Researcher: The target is a STAS domain-containing protein from a Planctomycetales bacterium, and the design is a 65-residue minibinder.

Target: MKRRNVLDIDLLDDAIFVTPKQNIGSLMDLELRDACAELNKVVDDNQVRYAIVDLAHLNYFGSSVLDWMISLWKHVKLQNGGLALCNVSPVGMEILQTSNLDSRWTIAGTRAEALAKLRENEPADSE

Starting design: DEDDEIEAFADFAEARLKDDPEAREYLEPFRERLREAKRSGASARERRKLLKAYQRAFFKYRLDN

The two are predicted to dock like this:
Amino acid sequence: MKRRNVLDIDLLDDAIFVTPKQNIGSLMDLELRDACAELNKVVDDNQVRYAIVDLAHLNYFGSSVLDWMISLWKHVKLQNGGLALCNVSPVGMEILQTSNLDSRWTIAGTRAEALAKLRENEPADSE
Amino acid sequence: DEDDEIEAFADFAEARLKDDPEAREYLEPFRERLREAKRSGASARERRKLLKAYQRAFFKYRLDN
């Protein structure tokens, strides 16, 4: 049973918009794993292909959040989908660059742009 | 500051590596370089460079496996 709501989730067709709240950084590792497992269940139950992580509330994020995003990305890849980020701060972009994740994921300015880019890549880039 | 960041990542990584012996073996050279830098009194700049290398290797392993 979870005691904190650290993710806002908005499901639209085969896409999910996930917005981490500011308090995600205070979670213990086990609490974050439980939240991730619940999210993965929503992804599986709704056959979600595209995950858009909206970082509007996180100027900074640590390794646990990075690792969580990698897990989510792997999960949607099983459905031949992908993960995109939006509203990434300048500090957030530096964090992604340090980990080489900026070259692996779509990054856009808005949720709508992020989803559009993910859908655009499906037939042309799947070669 | 740098030391806090290094300790935080080391704790994070150790918790994940305890159940993955292949990851632990792959990442051991990076962990050893950081331990040696601390023992030798390496500069903050050198320790940060080694931390970045460890982080990149950790996340590369996570992405590939």

How does it sit?

Modeller: All structures and binding changes here are computed predictions, not laboratory measurements. On binder helix 1, Phe9 and Phe12 rest against the target's Ser63, and Arg16 pairs with its Asp29 and Asp67. On helix 3, Phe59 and Leu63 flank the target's Ile70, Arg56 hydrogen-bonds to its backbone at Gln97 and Thr98, and Arg62 reaches its Asp67 and Ser71.

Researcher: What does F9V+F12Y+A15D do on helix 1?

Modeller: Predicted affinity decreases. Val9 still touches target Ser63, and Tyr12 adds a hydrogen bond to target Asp67. However, Asp15 puts a negative charge beside target Asp29, and the binder's Arg16 loses its salt bridge there. Repulsion plausibly outweighs the new bond.

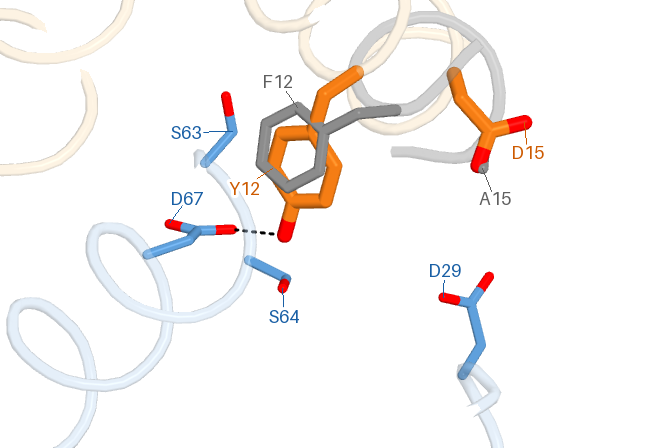
F12Y and A15D near target Asp29, Ser63, Ser64 and Asp67, with old side chains gray, new ones orange and target residues blue. Throughout, dashed lines are the polar contacts of just the one model drawn; only those that persist from model to model count as bonds in the text.

Researcher: And R56Q+F59W+L63M on helix 3?

Modeller: That is predicted to be beneficial and becomes the baseline. Gln56 keeps the backbone bond to target Thr98. Trp59 lays a larger ring on the same target residues as phenylalanine: Ser63, Leu66, Asp67, Ile70 and Ser99. Flexible Met63 keeps leucine's contacts with target Ile70, Trp73, Leu101 and Arg104, and also reaches Trp105. The binder's Asp64 gains a salt bridge to Arg104. Fuller packing may explain the gain, though no single edit can be credited.

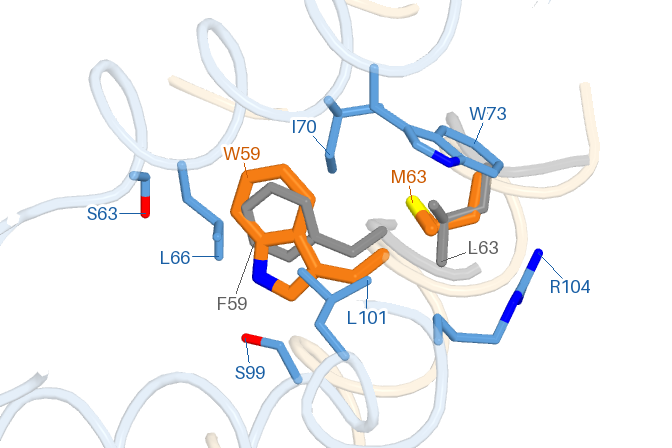
F59W and L63M with target Leu66, Ile70, Trp73, Leu101 and Arg104.

Researcher: What about F12M+W59I+R62N, spanning helices 1 and 3?

Modeller: Predicted affinity drops sharply, and no reliable pose emerges. The variant gives up the rings that covered target Ser63 and Asp67, along with the charge that paired with Asp67. Any of these losses could matter.

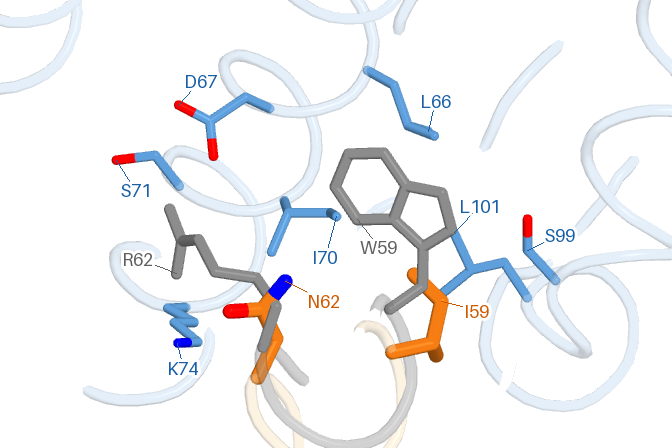
W59I and R62N near target Leu66, Asp67, Ile70 and Ser71.

Researcher: How does F12L+R16V+N65D fare?

Modeller: It is expected to be a much weaker binder, with an uncertain placement. On helix 1, leucine lacks Phe12's flat face, and valine cannot replace Arg16's salt bridges to target Asp29 and Asp67. The terminal Asn65 only grazed target Lys74, so I suspect the helix edits more.

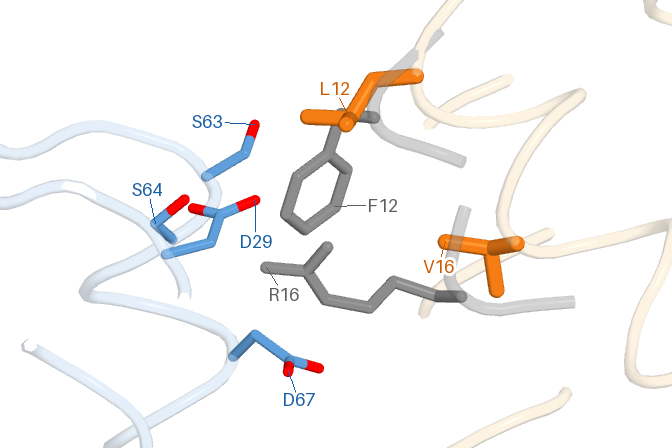
F12L and R16V overlaid on the baseline pose, beside target Asp29, Ser63, Ser64 and Asp67.

Researcher: Suppose helix 3 takes Q55E+R62L+D64I.

Modeller: That is predicted to be strongly deleterious, leaving no dependable pose. Gln55 had no stable contact, but Arg62 paired with target Asp67 and Asp64 with target Arg104. Hydrocarbon side chains can supply neither salt bridge.

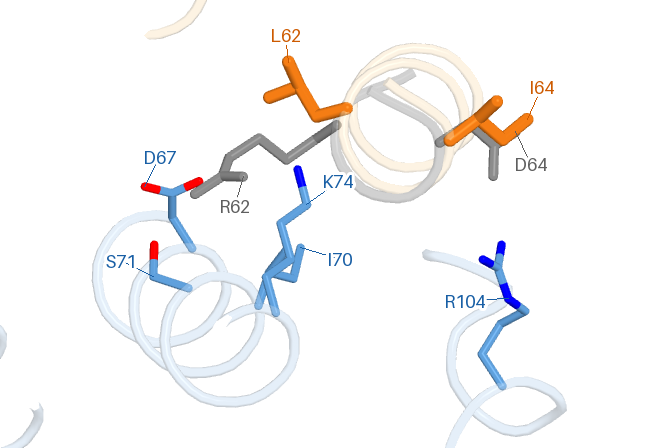
R62L and D64I overlaid on the baseline pose, near target Asp67, Ser71, Lys74 and Arg104.

Researcher: What happens with R16K+R62N+M63L?

Modeller: Predicted affinity decreases greatly. Lys16 on helix 1 keeps target Asp67 but misses Asp29. On helix 3, Asn62 hydrogen-bonds to target Asp67 and Lys74, giving up the salt bridge and the Ser71 bond, while Leu63 no longer reaches target Trp105. Neutral hydrogen bonds may be a poor substitute for the charge pair.

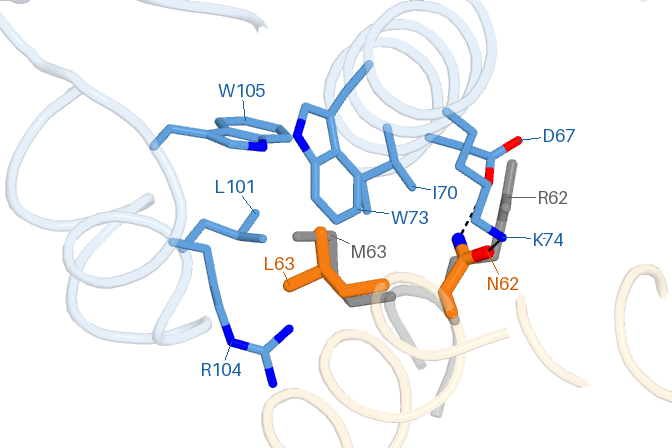
M63L and R62N with target Asp67, Ile70, Trp73, Lys74 and Trp105.

Researcher: And K52T+W59A+M63I, all on helix 3?

Modeller: A far weaker binder is expected, and its position is unresolved. Lys52 rested on target Thr98. Alanine removes the ring covering target Leu66 and Ile70, and branched isoleucine has less reach than methionine, so the hydrophobic contact probably becomes too sparse.

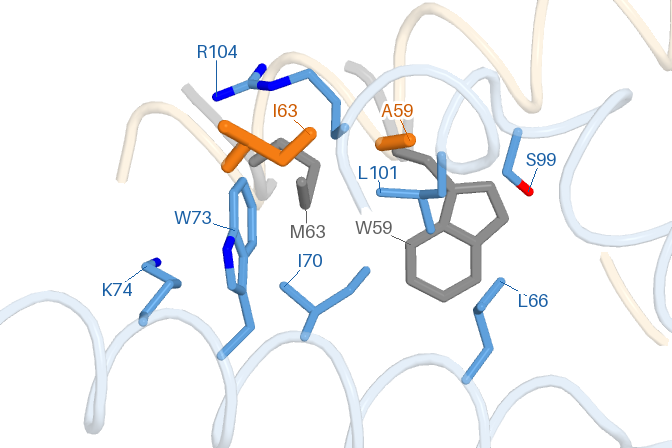
M63I and W59A near target Leu66, Ile70, Trp73 and Leu101.

Researcher: What about K52T+W59Q+M63Y at the same positions?

Modeller: This too is predicted to be strongly deleterious, without a trustworthy pose. Glutamine offers a polar amide where tryptophan met hydrophobic target residues, and rigid tyrosine may not fit methionine's space beside target Trp73 and Leu101.

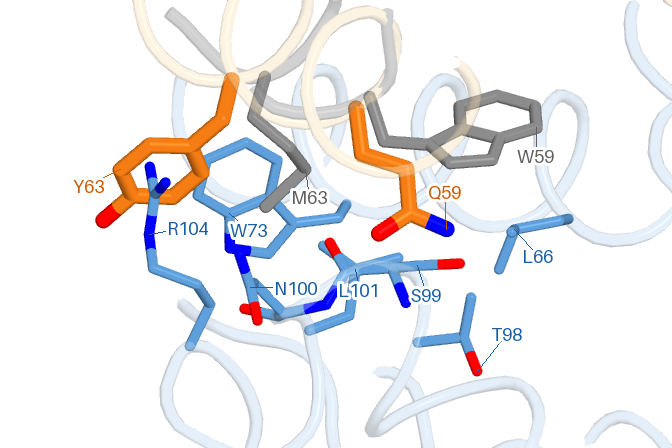
M63Y and W59Q overlaid on the baseline pose, near target Leu66, Trp73, Leu101 and Arg104.

Researcher: How about F12E+Q55E+R62K?

Modeller: Predicted affinity falls steeply, and the docking is uncertain. Glu12 replaces a ring that lay against target Asp67 with a like charge. Lys62 stays positive but lacks arginine's broad hydrogen-bonding head. With Glu55 added too, lysine cannot be judged alone.

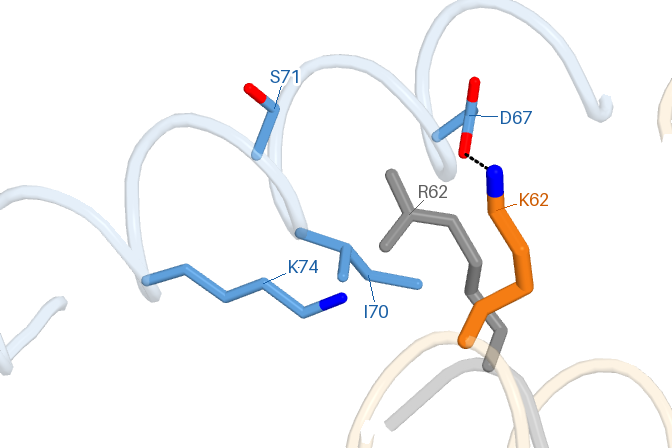
R62K beside target Asp67, Ile70, Ser71 and Lys74.

Researcher: What comes of F12S+Q55T+W59D?

Modeller: It is expected to bind far more weakly, with no settled pose. Small polar groups replace both rings over the target's Ser63 helix. Aspartate at 59 would also be costly to bury against target Leu66 and Ile70.

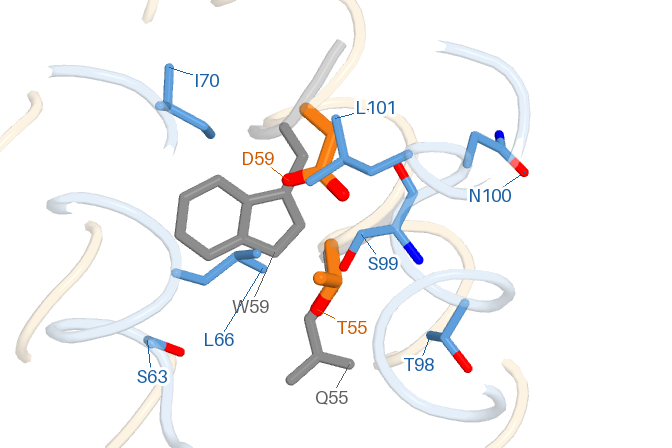
W59D and Q55T overlaid on the baseline pose, near target Ser63, Leu66, Ile70 and Thr98.

Researcher: And K52Y+Q56R+W59F?

Modeller: That is predicted to be neutral, so the baseline stands. Tyr52 rests on target Thr98 as lysine did. Arg56 trades the backbone bond for packing along target Thr98, Ser99 and Asn100. Phe59 loses target Asp67 and Ser99 but keeps Ser63, Leu66 and Ile70, suggesting that either ring can serve here.

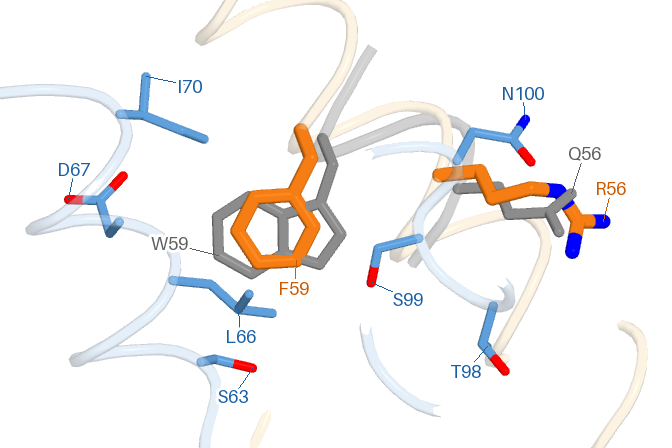
W59F and Q56R with target Ser63, Leu66, Ile70, Thr98 and Asn100.

Researcher: What does Q56E+R62L+M63F do?

Modeller: Predicted affinity decreases, and the binder docks differently. Glu56 loses the bond to target Thr98. Leu62 retains only a backbone bond to target Lys74. Phe63 leaves target Ile70 and Leu101 to lie against Trp73, Lys74 and Lys77. Lost polar anchors and a bulkier ring could both drive the shift.

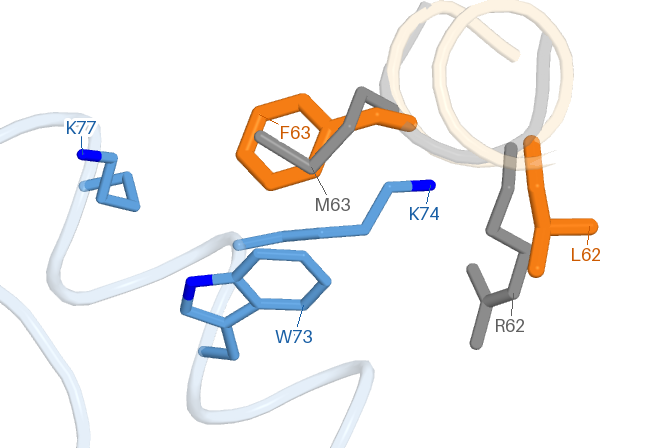
M63F and R62L near target Trp73, Lys74 and Lys77, with the old binder laid onto the new pose.

Researcher: How does F12A+Q55E+D64S compare?

Modeller: A large loss of affinity is predicted, and no pose is convincing. Alanine cannot cover target Ser63, Ser64 and Asp67 as Phe12 did, and serine cannot keep Asp64's salt bridge to target Arg104.

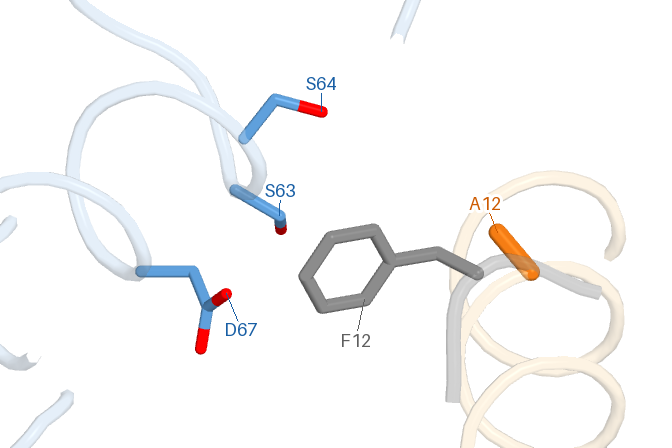
F12A overlaid on the baseline pose, beside target Ser63, Ser64 and Asp67.

Researcher: What about E2L+A15R+K52T?

Modeller: Predicted affinity increases, and these edits join the baseline. On helix 1, Arg15 forms a salt bridge with target Asp29 where alanine had no stable contact, while Leu2 makes no lasting contact. Thr52 only brushes target Thr98, so lysine's packing seems dispensable. The new charge pair is the likeliest cause, consistent with the earlier predicted loss in the Asp15 variant.

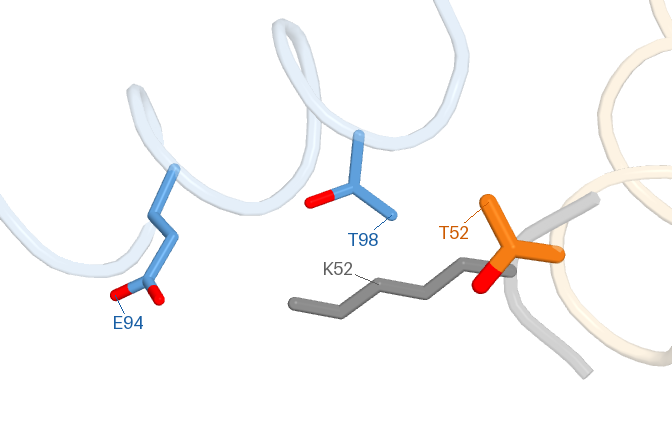
K52T near target Glu94 and Thr98.

Researcher: And F9Y+Q56N+M63K?

Modeller: That variant is expected to be much weaker, with no reliable placement. Phe9 hardly touched the target in this baseline. Shorter Asn56 may miss the backbone of target Thr98, and Lys63 would bring a charge into the hydrophobic patch beside the target's positive Arg104.

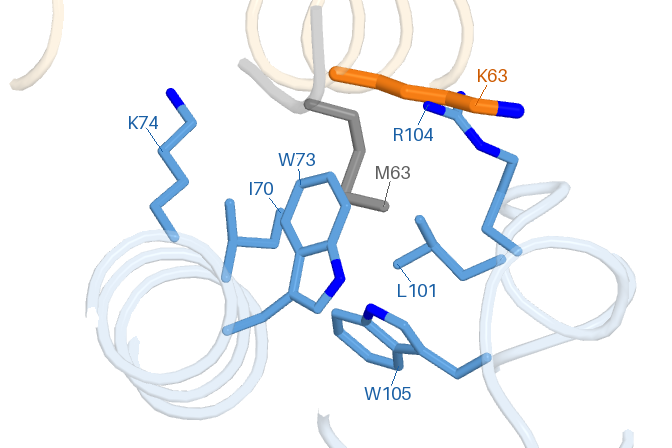
M63K overlaid on the baseline pose, among target Ile70, Trp73, Leu101, Arg104 and Trp105.

Researcher: What does D1S+E28A+K49R do?

Modeller: It is predicted to be beneficial and is carried forward. These positions, at the N-terminus and on helices 2 and 3, make no stable target contact before or after. The binder's Arg16 even loses its salt bridge to target Asp29, so the contacts do not explain the gain.

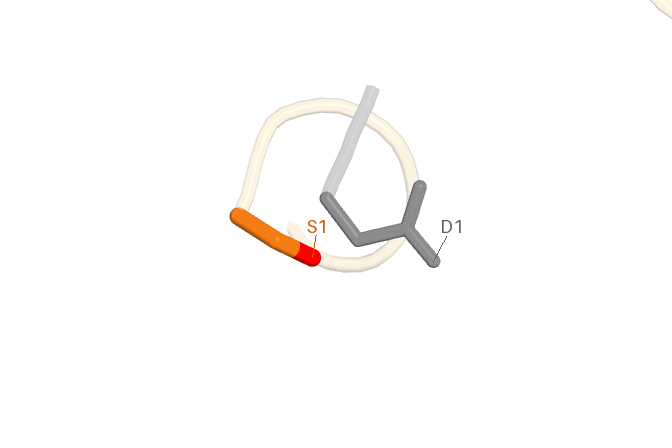
D1S, with no target residue close enough to be drawn.

Researcher: Which design comes out best overall?

Modeller: The one carrying D1S+E2L+A15R+E28A+K49R+K52T+R56Q+F59W+L63M. It is expected to be a much stronger binder than the start, and its interface is predicted with confidence.

Final design: SLDDEIEAFADFAERRLKDDPEAREYLAPFRERLREAKRSGASARERRRLLTAYQQAFWKYRMDN

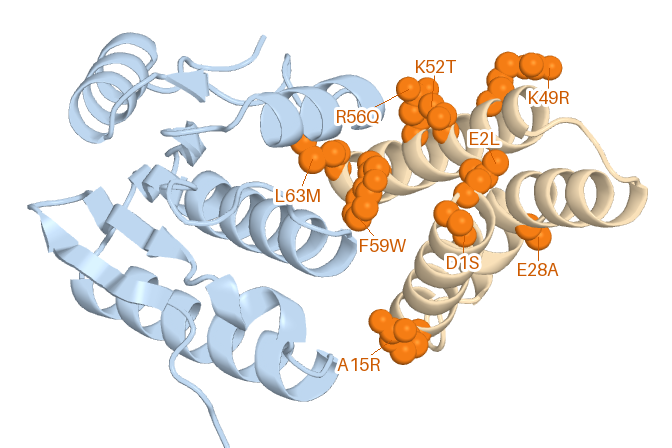
The final complex, with the target pale blue, the binder pale orange and side chains that differ from the start as orange spheres.

Researcher: So what does this target want from a binder?

Modeller: The predictions favor hydrophobic packing bordered by positive charges, though the edits came in groups and each preference is an inference. The packing comes from phenylalanine at binder position 12 over target Ser63, Ser64 and Asp67, tryptophan or phenylalanine at 59 over target Leu66 and Ile70, and flexible methionine at 63 against target Trp73, Leu101 and Trp105. Around these, arginine at 15 meets target Asp29, and arginines at 16 and 62 meet target Asp67. Glutamine at 56 bonds to the backbone of target Thr98, with arginine a plausible alternative.

The predictions argue against losing the ring at 12 or 59, replacing Arg16 or Arg62, putting a ring or a charge at 63, and placing acidic side chains beside the target's Asp29 or Asp67.